# Refining a nanobody against an Asp23/Gls24 family protein

## The starting design

The starting design was a 121-residue nanobody directed at an Asp23/Gls24 family envelope stress response protein from Bacillaceae. Everything said here about structure and binding comes from computed predictions, not from measurement.

Target sequence: MKVAVRLKKRSDVASLTLITITMMCLHEHEEIVLPDTSIDILFERNECCTIFLKMTMKYGADILNVCERLQKHIKEEIETMTNFTVDHVNITVQNVVYRKNA

Starting nanobody: QVQLVESGGGLVQAGGSLRLSCAASGFPHPPLIVYWYRQAPGKEREWVAAIILSVDYTRYADSVKGRFTISRDNAKNTVYLQMNSLKPEDTAVYYCNVFELDDDGIFLAYWGQGTQVTVSA

Co-folded model of the target and the binder:
């Protein structure tokens, strides 16, 4: 399974933690085709961040509803688990595919 | 060589307790998330619990809240699932599912072989 991640530094615990929480949130939404998802984080001053997602969704998903739920989910989890404030969660749905089975 | 070994399953009477272990070895990078899943005969695999290791954050499915507790021993590279007040409905094969992030920035997922838990009435 591939989830592309952009890090400034591999040993940066803050980056790893935020990316891990974001990944957990994505994993909990079955409408998302998690492979080929990418996560980028913009760090801002005062422990504020913006999350950028590029993702693929399954055909037939209510895209707007899923994205709104995911944005809220990611913001809430990061702010509960860490000192960071999430300014924005920006989502780009790059593709919509049929359910991929074996 | 990456290995995940679940253990601690068995037969127990309703109301009893078991502690499952998920022992990880051979990982090139420290695990980031550990999930517990279970699968009862004839049913789909369902999520039970999770821990995010960097912040010690735990989450539980509603069906197990207050009865199950996830914990870890970093020295042994092992995650535990303490299961109390067990019910026949908890009968299932229990799996650990571990994620790491590789050098290329890709999340890699690993599954254990599973351990059987049987709760008799």
């Amino acid at each position: 399974m591939k989830v592309a991640v952009r890090l400034k530094k591999r040993s940066d615990v803050a980056s790893l933690t935020l990316i891990t929480i974001t990944m957990m949130c994505l994993h909990e939404h079955e409408e998302i085709v998690l492979p080929d998802t990418s996560i980028d984080i913009l760090f801002e001053r005062n422990e504020c961040c913006t999350i950028f997602l590029k993702m693929t969704m399954k055909y037939g998903a209510d895209i707007l509803n899923v994205c709104e739920r995911l944005q809220k989910h990611i913001k809430e989890e990061i702010e509960t688990m860490t000192n960071f404030t999430v300014d924005h969660v920006n989502i780009t749905v790059q593709n919509v595919v049929y359910r991929k089975n074996a | 060589q990456v290995q995940l070994v679940e253990s601690g399953g068995g037969l127990v009477q309703a109301g009893g307790s078991l502690r499952l272990s998920c022992a990880a070895s051979g990982f090139p990078h420290p695990p980031l998330i550990v999930y517990w899943y279970r699968q009862a005969p004839g049913k789909e695999r369902e999520w039970v619990a999770a821990i995010i290791l960097s912040v010690d954050y735990t989450r539980y499915a509603d069906s197990v809240k207050g009865r199950f507790t996830i914990s870890r021993d970093n020295a042994k590279n092992t995650v535990y699932l303490q299961m109390n007040s067990l019910k026949p409905e908890d009968t299932a094969v229990y799996y650990c599912n571990v994620f790491e992030l590789d050098d290329d920035g890709i999340f890699l997922a690993y599954w254990g072989q599973g351990t059987q838990v049987t709760v008799s009435a």

Residues are numbered sequentially along each chain, without an antibody numbering scheme. The binder lay across a largely nonpolar helical surface. In CDR1, Ile33 rested on target Thr20 and Met24, and Tyr35 on target His27. In CDR2, Ile52, Val55 and Tyr57 gathered around target Met81, while Arg59 formed salt bridges with target Glu28 and Glu77. In CDR3, Phe99 and Phe107 shared target Met23, with Phe107 also reaching target Val5 and Ile19.

Each trial made its replacements in the working design, the best binder so far, and was compared with it.

## Trial 1: leucine in place of Phe99, proline in place of Asp102

This variant was predicted to lose much affinity and was not kept. No reliable placement on the target emerged. Phe99 had covered target Met23, whereas Asp102 had no stable partner. Leucine offers less surface than a ring and proline restricts the backbone, so either could have unsettled CDR3.

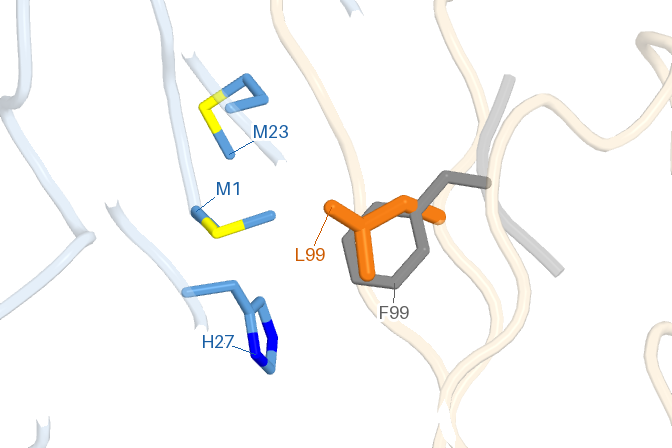
Leucine in place of binder Phe99 near target Met1, Met23 and His27, with the old side chain gray, the new one orange and target residues blue. The close-ups each come from a single predicted structure, whose polar contacts are dashed; the text goes by what most predictions agree on, which may be fewer bonds.

## Trial 2: valine in place of Tyr35, glutamate in place of Asp104, leucine in place of Phe107

These replacements badly hurt predicted binding and were dropped. The model could not settle on a complex. Asp104 had made no lasting contact, but Tyr35 had leaned on target His27 and Phe107 on target Val5, Ile19 and Met23. Losing both rings plausibly removed too much packing.

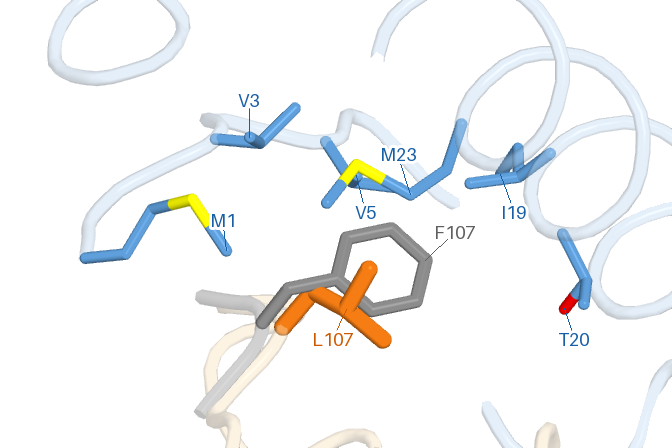
Leucine in place of binder Phe107, laid onto the earlier design's pose, near target Val5, Ile19 and Met23.

## Trial 3: tyrosine in place of Arg59, alanine in place of Gly105, glycine in place of Phe107

The predicted advantage lay heavily with the working design, and the variant's position was uncertain. Tyrosine lacks the charge with which Arg59 had engaged target Glu28 and Glu77, and glycine has no side chain to cover Phe107's nonpolar patch. Either loss could have sufficed. Gly105 had only grazed target Val5.

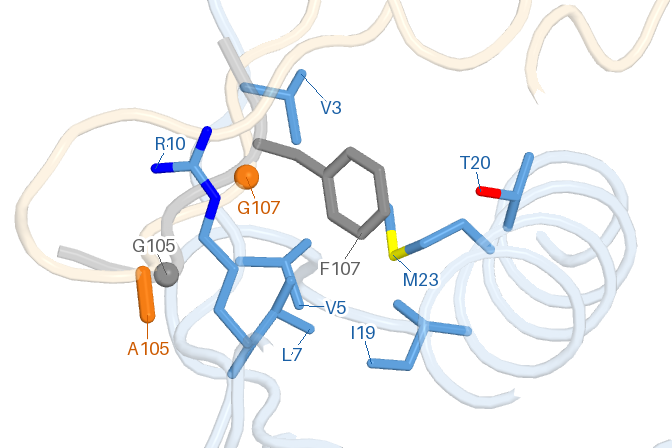
Glycine in place of binder Phe107 and alanine in place of Gly105, near target Val5, Leu7, Ile19 and Met23.

## Trial 4: glutamine in place of Leu32, leucine in place of Tyr57

After these replacements, the binder was expected to bind far more loosely, and they were discarded. No dependable complex was obtained. Leu32 had merely brushed target Thr20, while Tyr57 had hydrogen-bonded to target Glu77 and lain against target Met81. A flat ring may suit that methionine better than a branched chain, although the glutamine could also have been responsible.

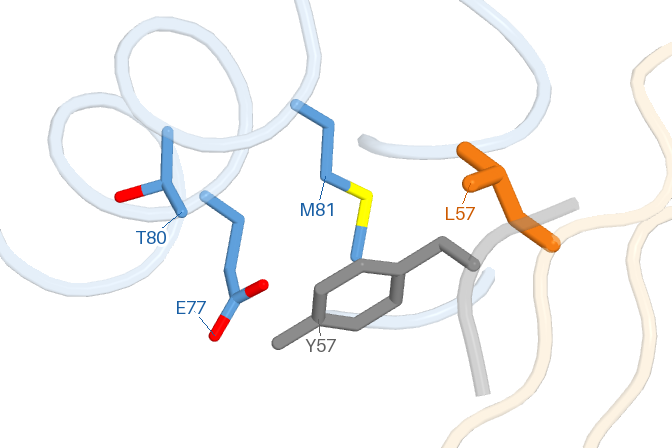
Leucine in place of binder Tyr57, near target Glu77, Thr80 and Met81.

## Trial 5: glutamate in place of Ser54, threonine in place of Gly105, tryptophan in place of Phe107

This variant lost a great deal of predicted affinity and was set aside. It too could not be placed with confidence. Glutamate put a charge where Ser54 had hydrogen-bonded to target Thr17, and both CDR3 replacements added bulk near target Val5. Burying that charge or crowding the loop may have been costly.

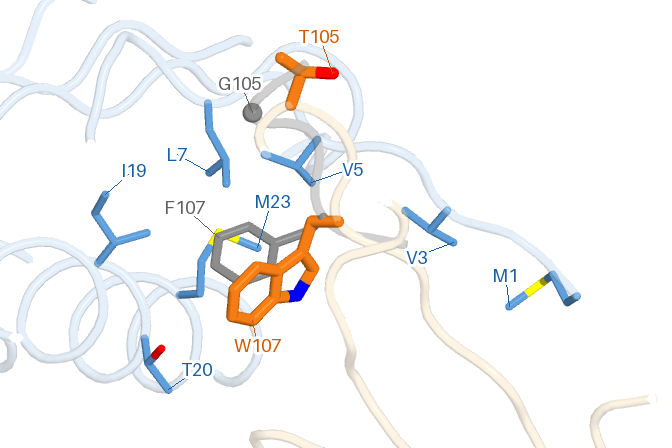
Tryptophan in place of binder Phe107 and threonine in place of Gly105, near target Val5, Leu7, Ile19 and Met23.

## Trial 6: isoleucine in place of Ser54, histidine in place of Tyr57

This pair helped predicted binding, and the variant became the working design. Ile54 exchanged serine's hydrogen bond to target Thr17 for packing against target Leu16 and Thr17. His57 gave up the bond to target Glu77 but kept a ring on target Met81, and binder Ile52 slipped off target Ile21. The added nonpolar contact may have outweighed these losses, though neither replacement was tested alone.

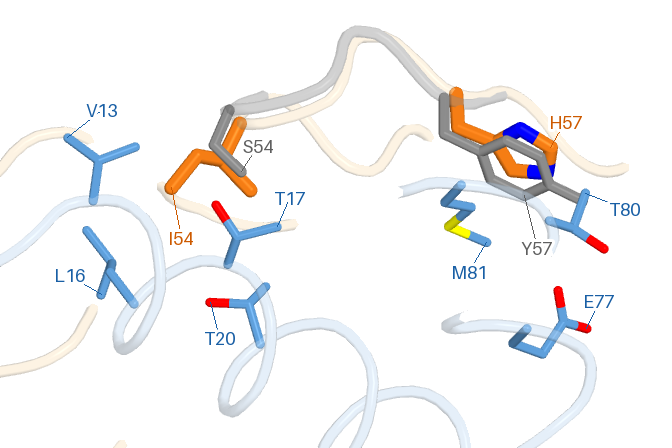
Isoleucine in place of binder Ser54 and histidine in place of Tyr57, near target Leu16, Thr17, Glu77 and Met81.

## Trial 7: proline in place of Val55, methionine in place of Ile106

The prediction favored the working design, which was retained. Locally, both residues gained: Pro55 pressed on target Ile21 and Met81, and Met106 reached target Lys2 as well as Ala4. However, binder Ile33, Ile52 and Ile54 parted from target Met24, Met81 and Leu16, respectively. The new contacts apparently did not repay those lost nearby.

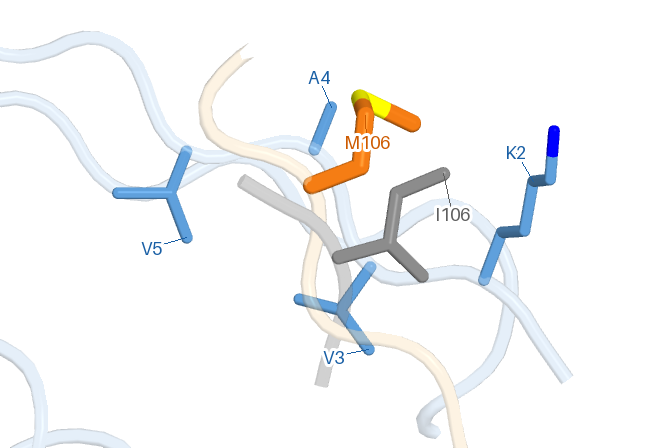
Methionine in place of binder Ile106, near target Lys2, Val3, Ala4 and Val5.

## Trial 8: lysine in place of Arg59, glutamate in place of Leu108

With these replacements, the binder was expected to bind more tightly, and both were carried forward. Lys59 preserved arginine's packing on target Met24 and its salt bridges with target Glu28 and Glu77. Glu108 lay against target Lys2 as leucine had, now with a complementary charge that may have helped. Elsewhere, binder Phe107 gained target Thr20 and Ile52 lost target Met81. These small shifts did not clearly explain the improvement.

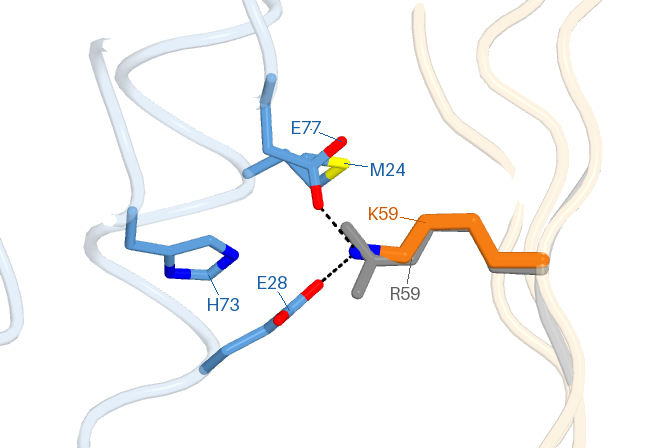
Lysine in place of binder Arg59, near target Met24, Glu28, His73 and Glu77.

## Trial 9: phenylalanine in place of Ile52, tyrosine in place of Phe107

This variant suffered a large predicted loss of affinity and was rejected. Its placement was unresolved. Phenylalanine added bulk where Ile52 had met target Met24, and tyrosine brought a hydroxyl to the mostly nonpolar patch of target Val5, Ile19, Thr20 and Met23. Either site may have been too snug.

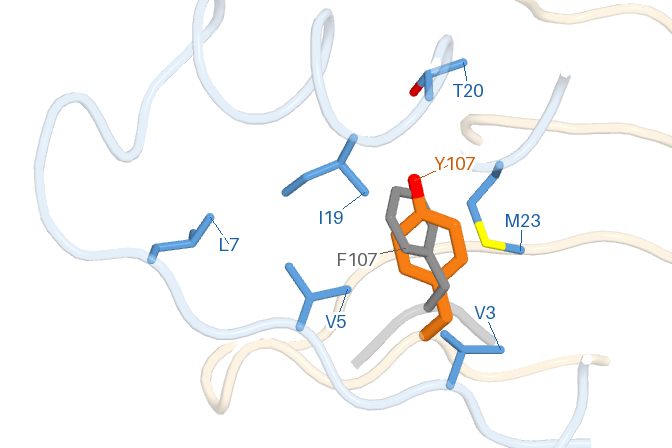
Tyrosine in place of binder Phe107, near target Val5, Ile19, Thr20 and Met23.

## Trial 10: leucine in place of Tyr35, methionine in place of Tyr110

These replacements sharply weakened predicted binding and were not adopted. Again no trustworthy complex appeared. Tyr110 had no consistent target contact, so suspicion fell on the loss of Tyr35's ring against target His27, although Tyr110 might have supported the binder's own structure.

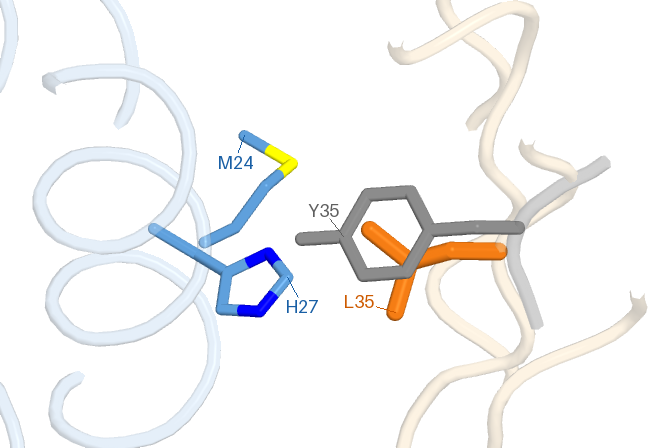
Leucine in place of binder Tyr35, near target Met24 and His27.

## Trial 11: threonine in place of Ile54, leucine in place of Ile106

The working design held a wide predicted advantage and stayed. Thr54 hydrogen-bonded to target Thr17 but surrendered isoleucine's packing on target Leu16, Thr17 and Thr20, and binder Val55 left target Met81. Leu106 spread from target Ala4 to Lys2 and Val3 as well. Together with trial 6, this suggested that nonpolar bulk served position 54 better than a hydrogen bond.

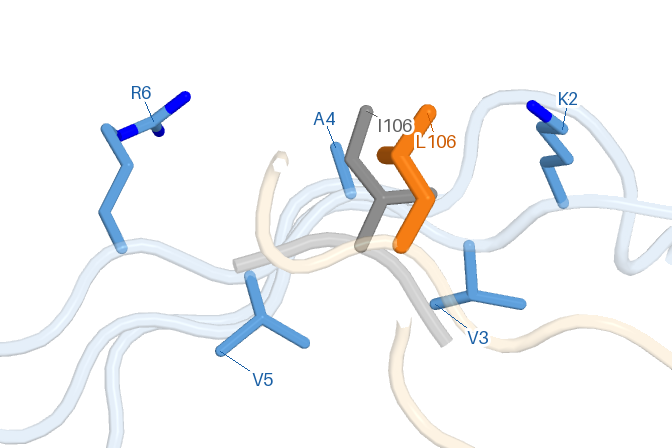
Leucine in place of binder Ile106, near target Lys2, Val3 and Ala4.

## Trial 12: glycine in place of Tyr35, alanine in place of Gly105

After this pair, the binder was predicted to hold much more loosely, so neither was kept. Gly35 lost tyrosine's contact with target His27. Ala105 only skimmed target Val5, whereas Gly105 had made a backbone hydrogen bond with target Leu7. Binder Ile52 regained target Met81, apparently too little to offset these losses.

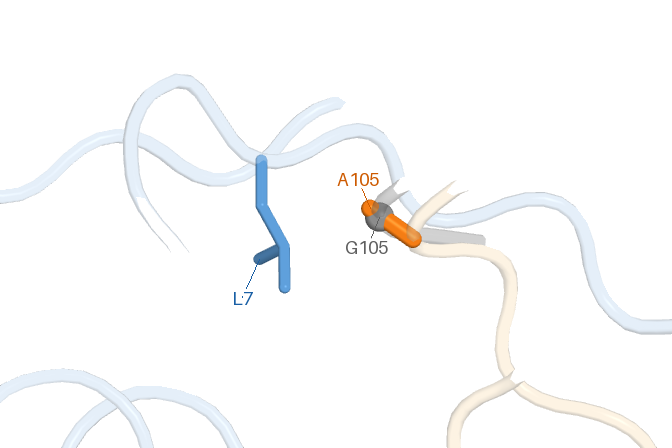
Alanine in place of binder Gly105, near target Leu7.

## Trial 13: valine in place of His57, glutamate in place of Phe107

This variant's computed affinity fell steeply, and it was abandoned. Val57 still touched target Met81. Glu107 kept target Met23 and hydrogen-bonded to target His27 and the backbone of target Val3, but vacated target Val5, Ile19 and Thr20. Binder Phe99 also lost target Met23, amid other shifts. Polar bonds seemed a poor substitute for a ring on this patch.

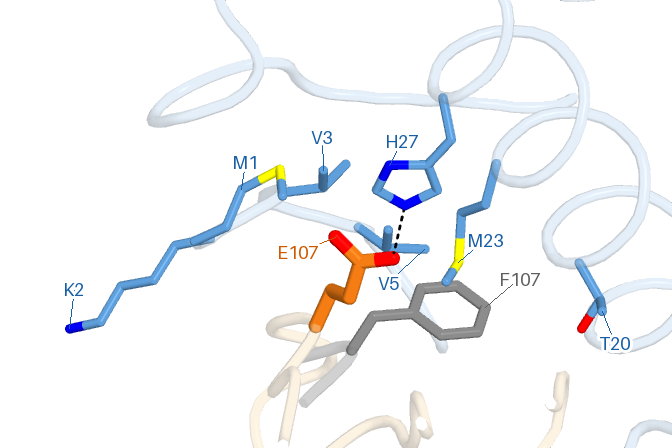
Glutamate in place of binder Phe107, near target Val3, Val5, Thr20, Met23 and His27.

## Trial 14: leucine in place of Ile52, aspartate in place of Asn97

These replacements hurt predicted binding and were left behind. Leu52 extended isoleucine's contact with target Met24 to target Ile21 and Met81, and binder Tyr37 gained a hydrogen bond to target His27. Binder Val55 and Phe107, however, lost target Met81 and Thr20, respectively. Position 97 had no regular partner before or after. The contacts did not account for the decline, though the new charge may have been poorly accommodated.

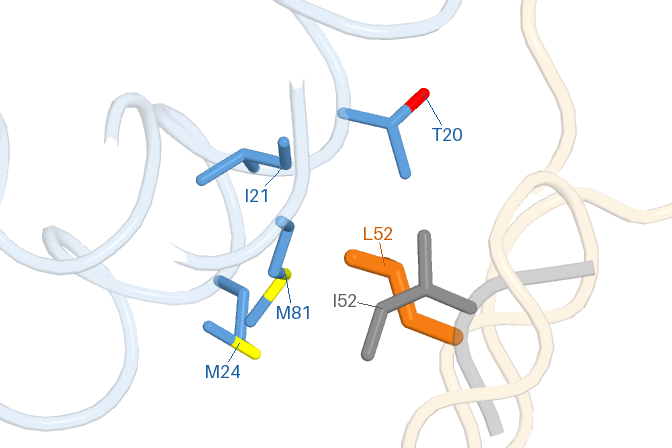
Leucine in place of binder Ile52, near target Thr20, Ile21, Met24 and Met81.

## Trial 15: leucine in place of Ile33, leucine in place of Asn97, asparagine in place of Gly105

The predicted advantage went to the variant, which became the working design. Leu33 kept target Met24 but released target Thr20, and Leu97 lightly touched target His27. Where glycine had bonded to the backbone of target Leu7, Asn105 did so through its side chain, while also packing on target Val5 and pairing with its backbone.

Binder Tyr35 and Tyr37 gained hydrogen bonds to target Glu28 and His27, respectively, though some packing on target Thr20 and Met81 was lost. Asparagine's amide, absent from alanine and threonine, may have helped secure CDR3, but the credit belonged to the set.

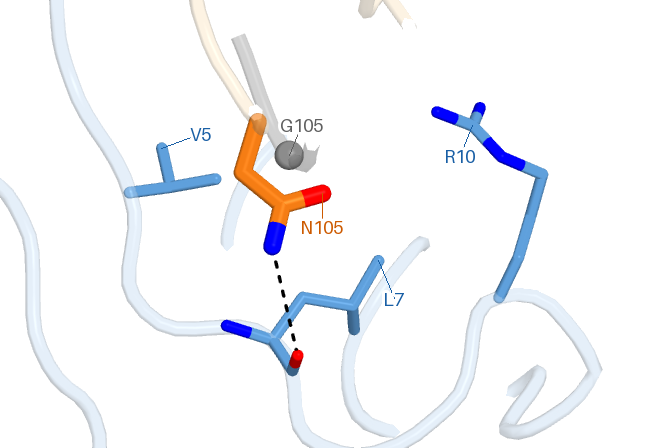
Asparagine in place of binder Gly105, near target Val5, Leu7 and Arg10.

## Trial 16: phenylalanine in place of Leu32, serine in place of Asp103

With this pair, the binder was expected to bind far more weakly, and the working design stood. Leu32 had rested on target Leu16, but Phe32 only brushed target Thr20. Ser103 lost aspartate's faint contact with target Arg10. Binder His29 and Leu101 also let go of that arginine, and Leu101 of target Val5. Despite gains elsewhere, this edge of the interface seemed to have loosened.

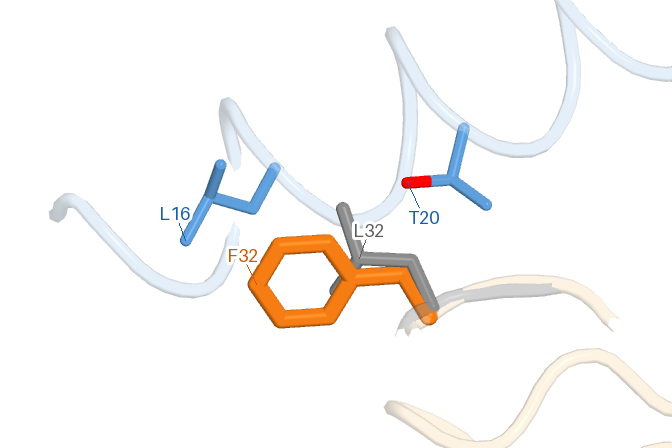
Phenylalanine in place of binder Leu32, near target Leu16 and Thr20.

## The final design

The best design came from trial 15 and carried Leu33, Ile54, His57, Lys59, Leu97, Asn105 and Glu108. It was predicted to bind far better than the starting design, with a confidently modelled interface.

Final nanobody: QVQLVESGGGLVQAGGSLRLSCAASGFPHPPLLVYWYRQAPGKEREWVAAIILIVDHTKYADSVKGRFTISRDNAKNTVYLQMNSLKPEDTAVYYCLVFELDDDNIFEAYWGQGTQVTVSA

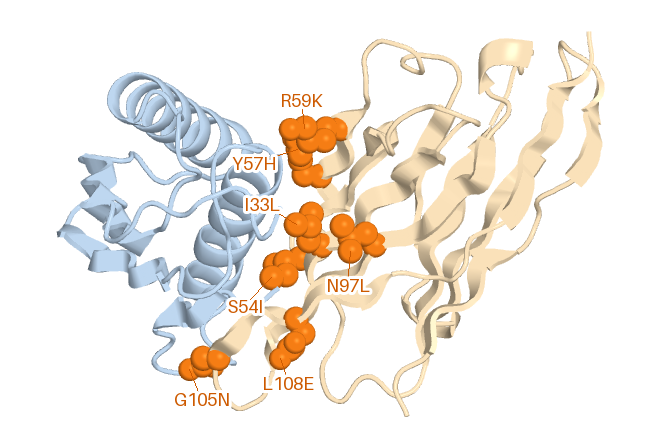
The final complex, with the target pale blue, the binder pale orange and side chains that differ from the start as orange spheres.

## What the target wants from a binder

Because replacements always came in groups, preferences at single positions remained inferences. The predictions favored nonpolar cover over the target's helices: binder Phe99 and Phe107 on target Met23, Leu33 and Ile52 on target Met24, and Leu32 and Ile54 on target Leu16. They also favored rings at binder positions 35 and 57, against target His27 and Met81.

Around this core, they favored complementary polar groups: binder Lys59 between target Glu28 and Glu77, and Glu108 beside target Lys2. Binder Asn105 and Phe107 made backbone bonds along the target's first strand, and Leu101 and Asp102 held target Arg10 through their backbones.

The predictions disfavored variants that removed Tyr35's ring, put a polar side chain at 54 in place of isoleucine, or replaced Phe107 with anything tried, whether smaller, larger or charged. New contacts were no guarantee of better predicted binding, especially when established packing was lost nearby.